Q: A phenylalanine on the target is surrounded by side chains from both helices of a 63-residue minibinder. The target is a GspE N-terminal domain-containing protein from the Terrabacteria group, possibly just one domain of it.

Target: MRKSNYTEDWLPIQGINNGMILLPGQMRVTGVKITPRNIFILDEDSQTNILIALKNFYNTLEFEFWLVVADRPVDISVYLSQLQLLYNNTSDPARRKLINEDIQKGNSFMNNNVVDTEYFILFKEKNMEILQKKVRLLINGLSSCGLVAAQISNEDARIILDNFLNGGRTTEFGTVMPI

Starting binder: MAPFLIHPSPDSPDRRRAFRRALLAFVVIMFRPALRESPSEEDRRRIRASFRRLVRIARRIVQ

A model of the two together, with the target as the first chain:
Amino acid sequence: MRKSNYTEDWLPIQGINNGMILLPGQMRVTGVKITPRNIFILDEDSQTNILIALKNFYNTLEFEFWLVVADRPVDISVYLSQLQLLYNNTSDPARRKLINEDIQKGNSFMNNNVVDTEYFILFKEKNMEILQKKVRLLINGLSSCGLVAAQISNEDARIILDNFLNGGRTTEFGTVMPI
Amino acid sequence: MAPFLIHPSPDSPDRRRAFRRALLAFVVIMFRPALRESPSEEDRRRIRASFRRLVRIARRIVQ
């Protein structure tokens, strides 16, 4: 017997538009994606201050929000195809050797299941003016922590939903993941 | 790593657990690209040491 009830659980999603996931009742889910930063090369005080600032920022938020980690597969197959074409069209033995080395590196990359892991802060909101204020609040607050963030795109929303639906561990966006 | 819902009610045990997980997730997510993009083994060693320290700090600053 298959667990088809999980498929039914994501039926409330009505669409994706303007970086927002549309739910019933004119509810929308959106938020921001945080750009990775190499905080590990900073001095120890700066590193600690970023973590403290981020904790304090989370404590200032007066609305429910989700912290979402989503893996995006690195699509290297197009790159490998382009390298193969370049190899086929190159006659210089030294260049062919270098191209083949890059092809081998790319195949090793695929075999290691490399993904780009992305970090999101999401919330739900009915009122568009309040929604826009919350997005700005997140961007500005994260900037004060030394982090760059931007509102999620439609593609980001699709990746987030794919991780929830296709990961097999949780089936409903934002409502199934108790902390 | 699974998503976390954080409620606005301060001081609940569930909220503190969520924040600890959120900070740990942040440190882990920032670590992967930093390690992947490091040019030398000495830099990678330094980044790993910073990672371990920051994991400890993240666990402790959320009481």

How do they fit together?

A: That residue is the target's Phe40. The binder's helices also cover target Leu51 and Tyr58, while its strand pairs with target Phe65 and Leu67. All structures and binding effects here are computed, not measured, with a model scoring the interface. Each variant is compared with the parent, the best design so far.

Q: What do the binder replacements P3I and A58V do?

A: They are predicted to weaken binding. Ile3 keeps proline's contact with target Phe164 but loses Val68, and binder His7 loses its hydrogen bond to target Glu64. Val58, like alanine, only grazes target Leu51, so its extra bulk apparently adds little.

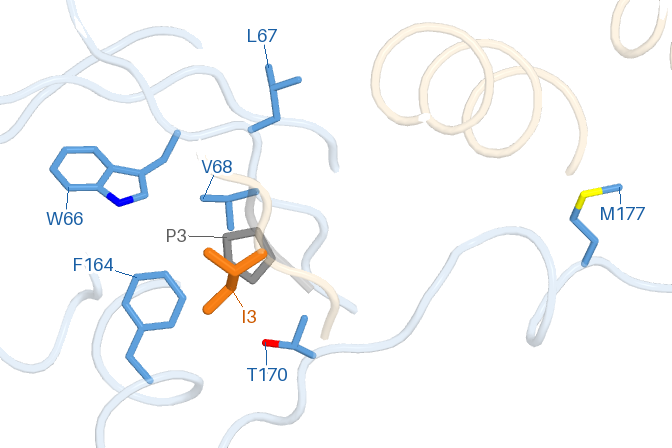
P3I near target Val68 and Phe164, with the old side chain gray, the new one orange and target residues blue. Throughout, dashed lines are the polar contacts of just the one model drawn; a bond that most other predictions lack is treated as absent in the text.

Q: And A22W, V27Y and L54H?

A: This variant scores far below the parent. Ala22 nestled against target Tyr58 and Leu67, with a backbone hydrogen bond to Tyr119; tryptophan makes only glancing contacts. Tyr27 loses valine's packing on target Phe40 and Leu51, and His54 loses leucine's on Ile39 and Phe40. The binder shifts, suggesting that the rings crowd the helical interface.

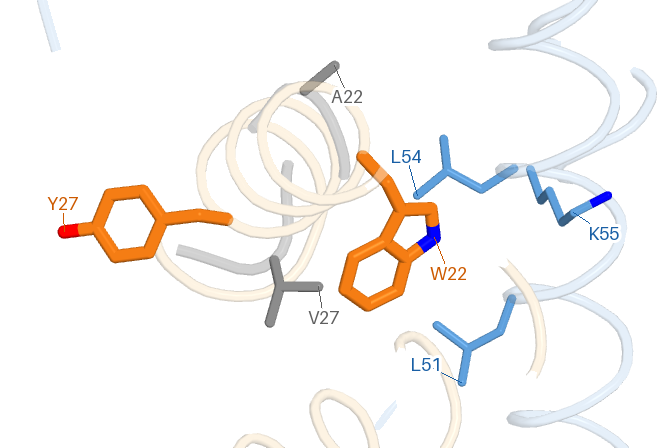
A22W and V27Y near target Leu51, Leu54 and Lys55, with the old binder overlaid on the new pose.

Q: What about R53W with I57V?

A: Predicted binding weakens sharply, and the binder cannot be placed reliably. Arg53 lay against target Glu44 and hydrogen-bonded to Gln47, while Ile57 touched Leu51. Losing a flexible, positive side chain beside that polar patch could be costly, though the shorter valine may contribute.

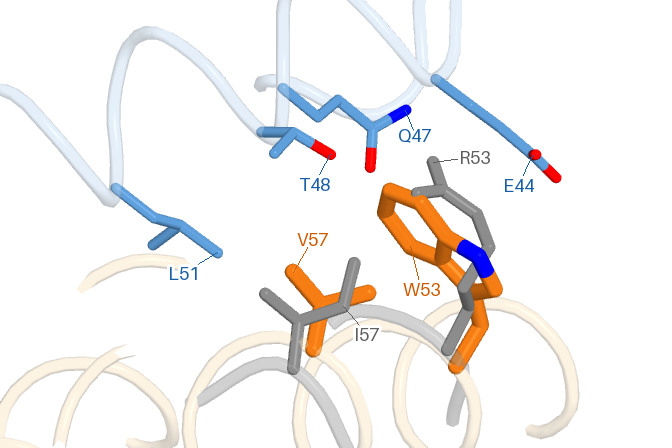
R53W and I57V with target Glu44, Gln47, Thr48 and Leu51.

Q: How do P3Y, F51I and L54Y fare?

A: They are far inferior by the score, with no dependable pose. Pro3 touched target Val68 and Phe164, and binder Phe51 and Leu54 both met target Phe40. Tyrosine may be too large at 54, but the effects cannot be separated.

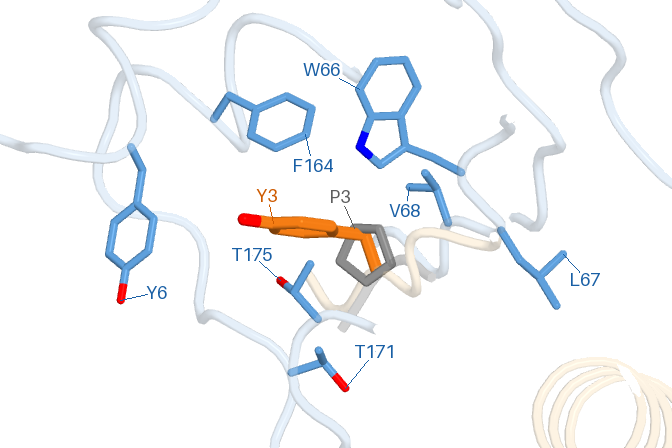
P3Y near target Trp66, Val68 and Phe164.

Q: And V27M with A34K?

A: The pair scores far below the parent and leaves the pose uncertain. Val27 touched target Phe40 and Leu51, and Ala34 touched Asn38 and Phe40. Longer side chains might not fit there.

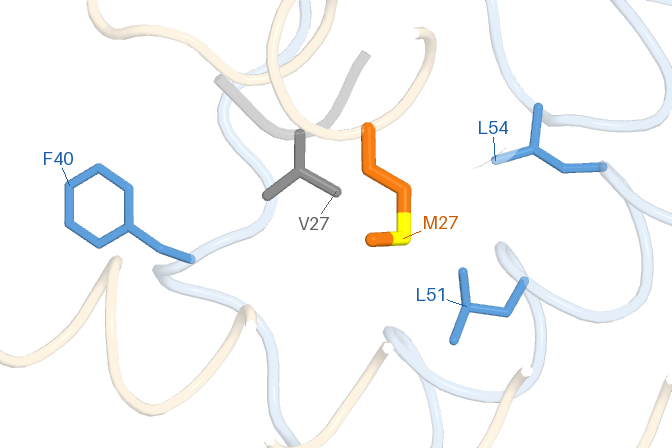
V27M beside target Phe40, Leu51 and Leu54.

Q: What happens with F4L, A22H and M30F?

A: Binding is predicted to weaken. Leu4 keeps the backbone bond to target Leu67 but loses the packing on it. His22 retains alanine's neighbors, and Phe30 extends methionine's reach to target Ile34, Thr35 and Leu147 while losing Ile39. Binder Val27 leaves target Leu51. With gains as well as losses, the contacts do not explain the decline.

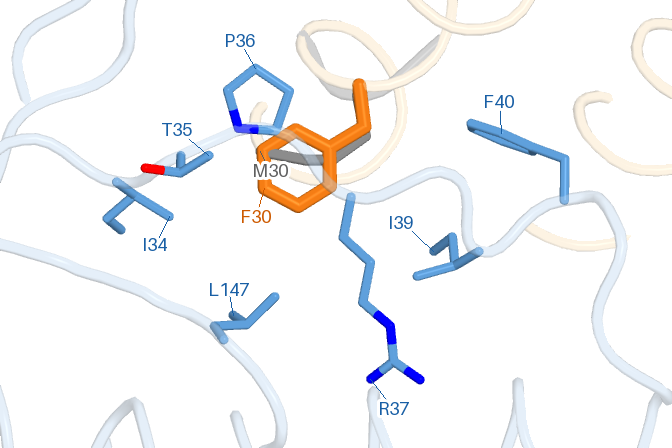
M30F among target Ile34, Pro36, Arg37, Phe40 and Leu147.

Q: What about F4L with L54A?

A: This variant scores above the parent and takes its place. Leu4 keeps the backbone bond to target Leu67 and now rests on Met177. Ala54 only brushes target Phe40, Gln47 and Leu51, where leucine packed, while binder Arg53 gains a hydrogen bond to the backbone of target Leu42. A smaller side chain may let the helix settle, though neither replacement is isolated.

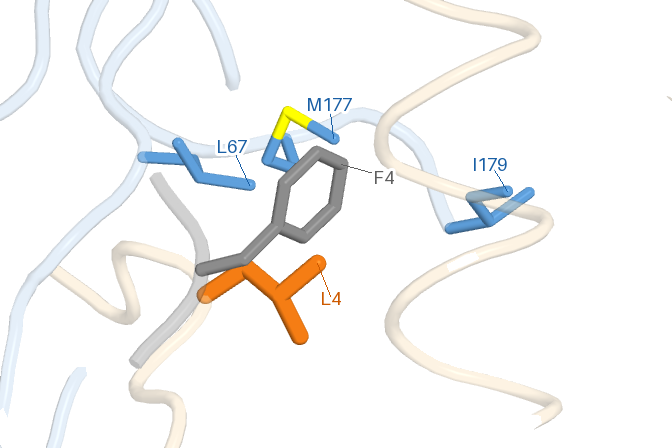
F4L with target Leu67, Met177 and Ile179.

Q: And M1S with F51A?

A: Predicted binding is essentially unchanged, so the parent stays. Met1 only skimmed target Asn163 and Phe164, and serine makes no lasting contact. Ala51 still touches target Phe40, suggesting that a ring is dispensable at 51.

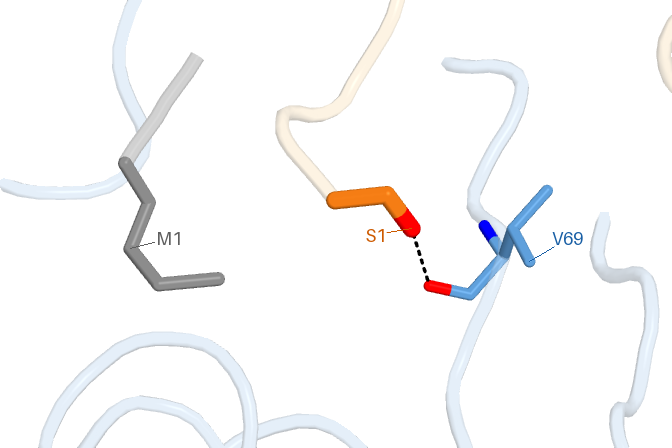
M1S near target Val69, with the old binder overlaid on the new pose.

Q: What do A2K and H7P do?

A: They score level with the parent and are not kept. Lys2 brushes target Lys3 and Ser4, where alanine had no stable contact. Pro7 loses histidine's hydrogen bond to target Glu64, while binder Arg15 gains bonds to the backbone of target Tyr58 and Leu61, perhaps compensating.

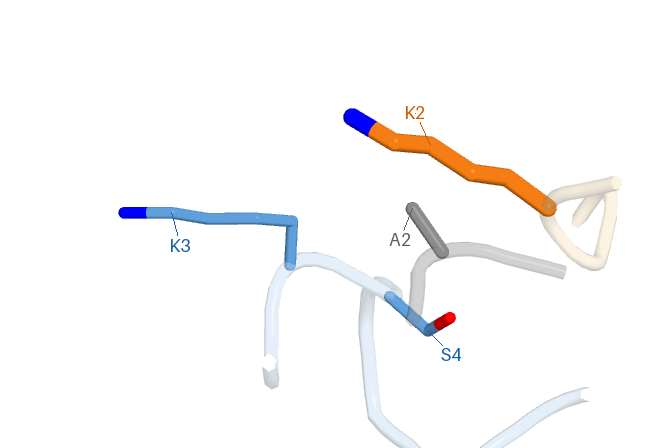
A2K near target Lys3 and Ser4, with the old binder overlaid on the new pose.

Q: And L4W, R15Q and F31V?

A: The variant is far inferior by the score, and its placement is unreliable. Leu4 paired with target Leu67, Arg15 hydrogen-bonded to Asn59, and Phe31 touched Phe40. Crowding by tryptophan or the shorter reach of the other two could be responsible.

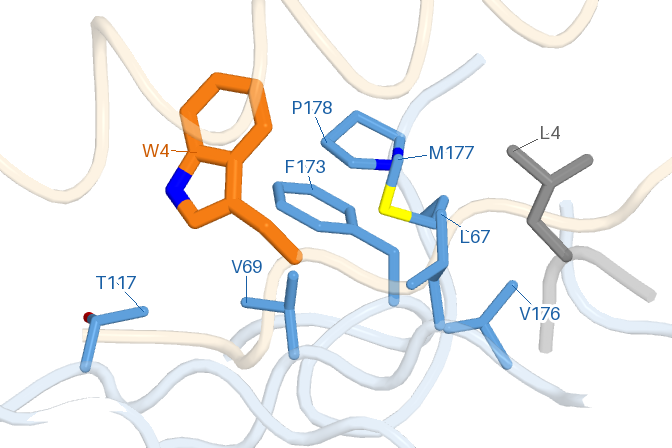
L4W near target Leu67, Val69 and Met177, with the variant overlaid on the earlier pose.

Q: What about P8A, F19L and M30F?

A: They are predicted to strengthen binding, giving a new parent. Pro8 lay against target residues 62 to 64; alanine, which has the backbone NH that proline lacks, hydrogen-bonds to Phe65. The strand slides by two residues, so binder Leu4 pairs with target Val69 instead of Leu67. Leu19 keeps target Tyr58 and Asn59 and adds Phe65. Phe30 keeps target Pro36 and Arg37, trading Phe40 for Ile34 and Tyr119. The new pairing may be the benefit, but no replacement earns sole credit, and M30F also appeared in an inferior variant.

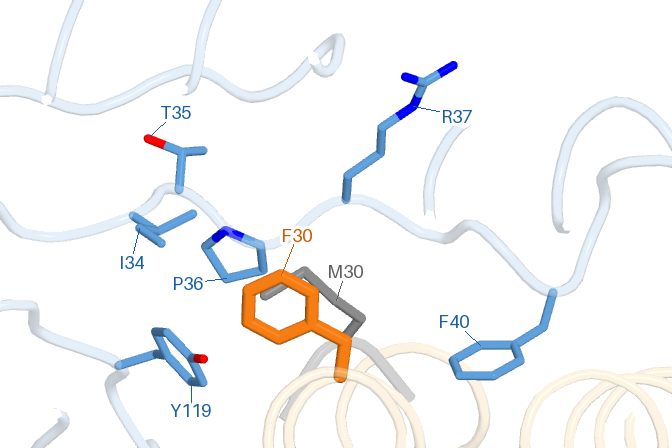
M30F among target Ile34, Pro36, Arg37 and Tyr119.

Q: And I29V with P33H?

A: The pair is superior by the score and is carried forward. Val29 preserves isoleucine's contacts with target Val69, Thr117 and Tyr119. Pro33 had no persistent contact in the parent, whereas histidine rests on target Pro36 and hydrogen-bonds to the backbone of Thr117. Binder Arg32 also bonds to that threonine, so added polar anchoring is a plausible reason.

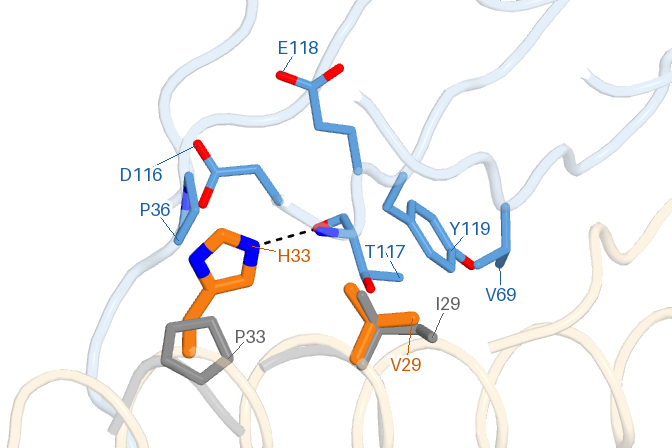
I29V and P33H with target Pro36, Val69, Thr117 and Tyr119.

Q: How do A8L and F31E fare?

A: They score about the same as the parent, which stays. Leu8 keeps the backbone bond to target Phe65 and adds contact with Leu67, while binder Leu19 loses target Asn59 and Phe65. Glu31 still touches target Phe40, so that position seems not to require a ring.

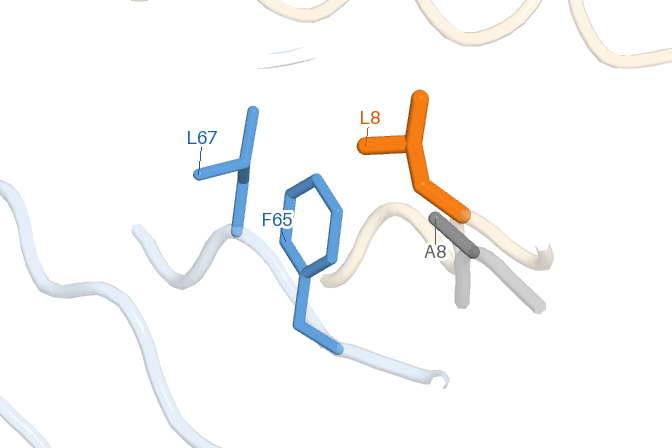
A8L beside target Phe65 and Leu67.

Q: What about F31P with A54G?

A: Predicted binding weakens greatly, with no trustworthy pose. Phe31 touched target Phe40, and Ala54 touched Gln47. Proline and glycine both tend to destabilize helices, which may matter more than those contacts.

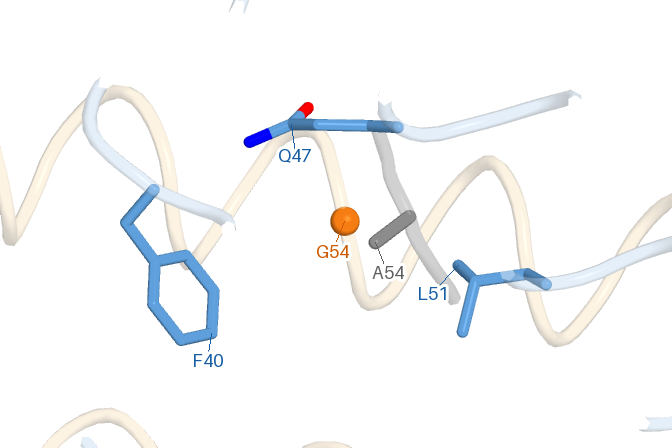
A54G near target Phe40, Gln47 and Leu51.

Q: And M1N with A8Y?

A: The score is about even, so neither is kept. Met1 packed on target Val69 and made a backbone bond to Asp71; asparagine only grazes Asp71. Tyr8 retains the pairing with target Phe65 and hydrogen-bonds to Asn59, but binder Arg15 loses its bonds to the backbone of target Tyr58 and Asn59, possibly cancelling the gain.

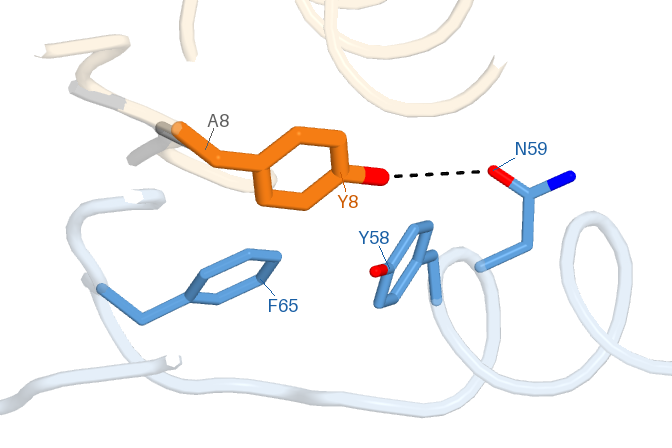
A8Y with target Tyr58, Asn59 and Phe65.

Q: Which design is best overall?

A: The one carrying F4L, P8A, F19L, I29V, M30F, P33H and L54A. It scores far above the start, with a confidently predicted interface.

Final binder: MAPLLIHASPDSPDRRRALRRALLAFVVVFFRHALRESPSEEDRRRIRASFRRAVRIARRIVQ

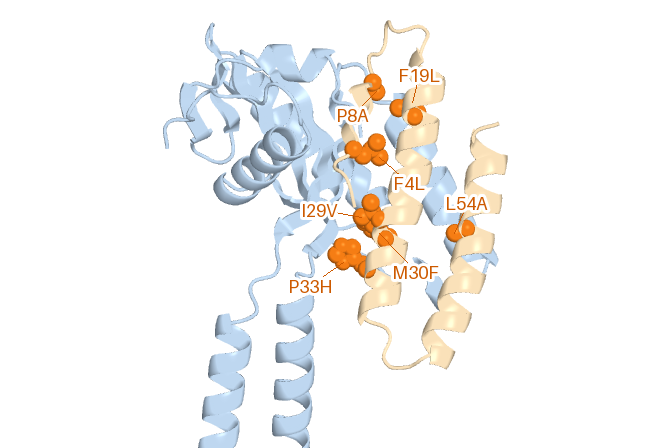
The final complex, with the target pale blue, the binder pale orange and side chains that differ from the start as orange spheres.

Q: What does this target want from a binder?

A: The predictions favor a strand whose positions 4, 6 and 8 pair with target Val69, Leu67 and Phe65. Alanine, leucine and tyrosine all maintain that pairing at 8. They also favor a hydrophobic helix face, with binder Leu19 and Ala22 on target Tyr58, Phe26 on Leu51 and Tyr119, and Val27 and Phe30 on Phe40. Polar anchors surround it: binder Arg15 to the backbone near target Asn59, Arg32 and His33 to Thr117, Arg36 to Asp116, and Arg53 to Gln47.

Binder positions 22, 27, 34 and 54 appear to suit compact side chains, while 31 and 51 need no ring. The predictions argue against bulk at those compact positions, tryptophan at 4 or 53, and proline at 31 or glycine at 54, though each of these was only evaluated alongside other replacements.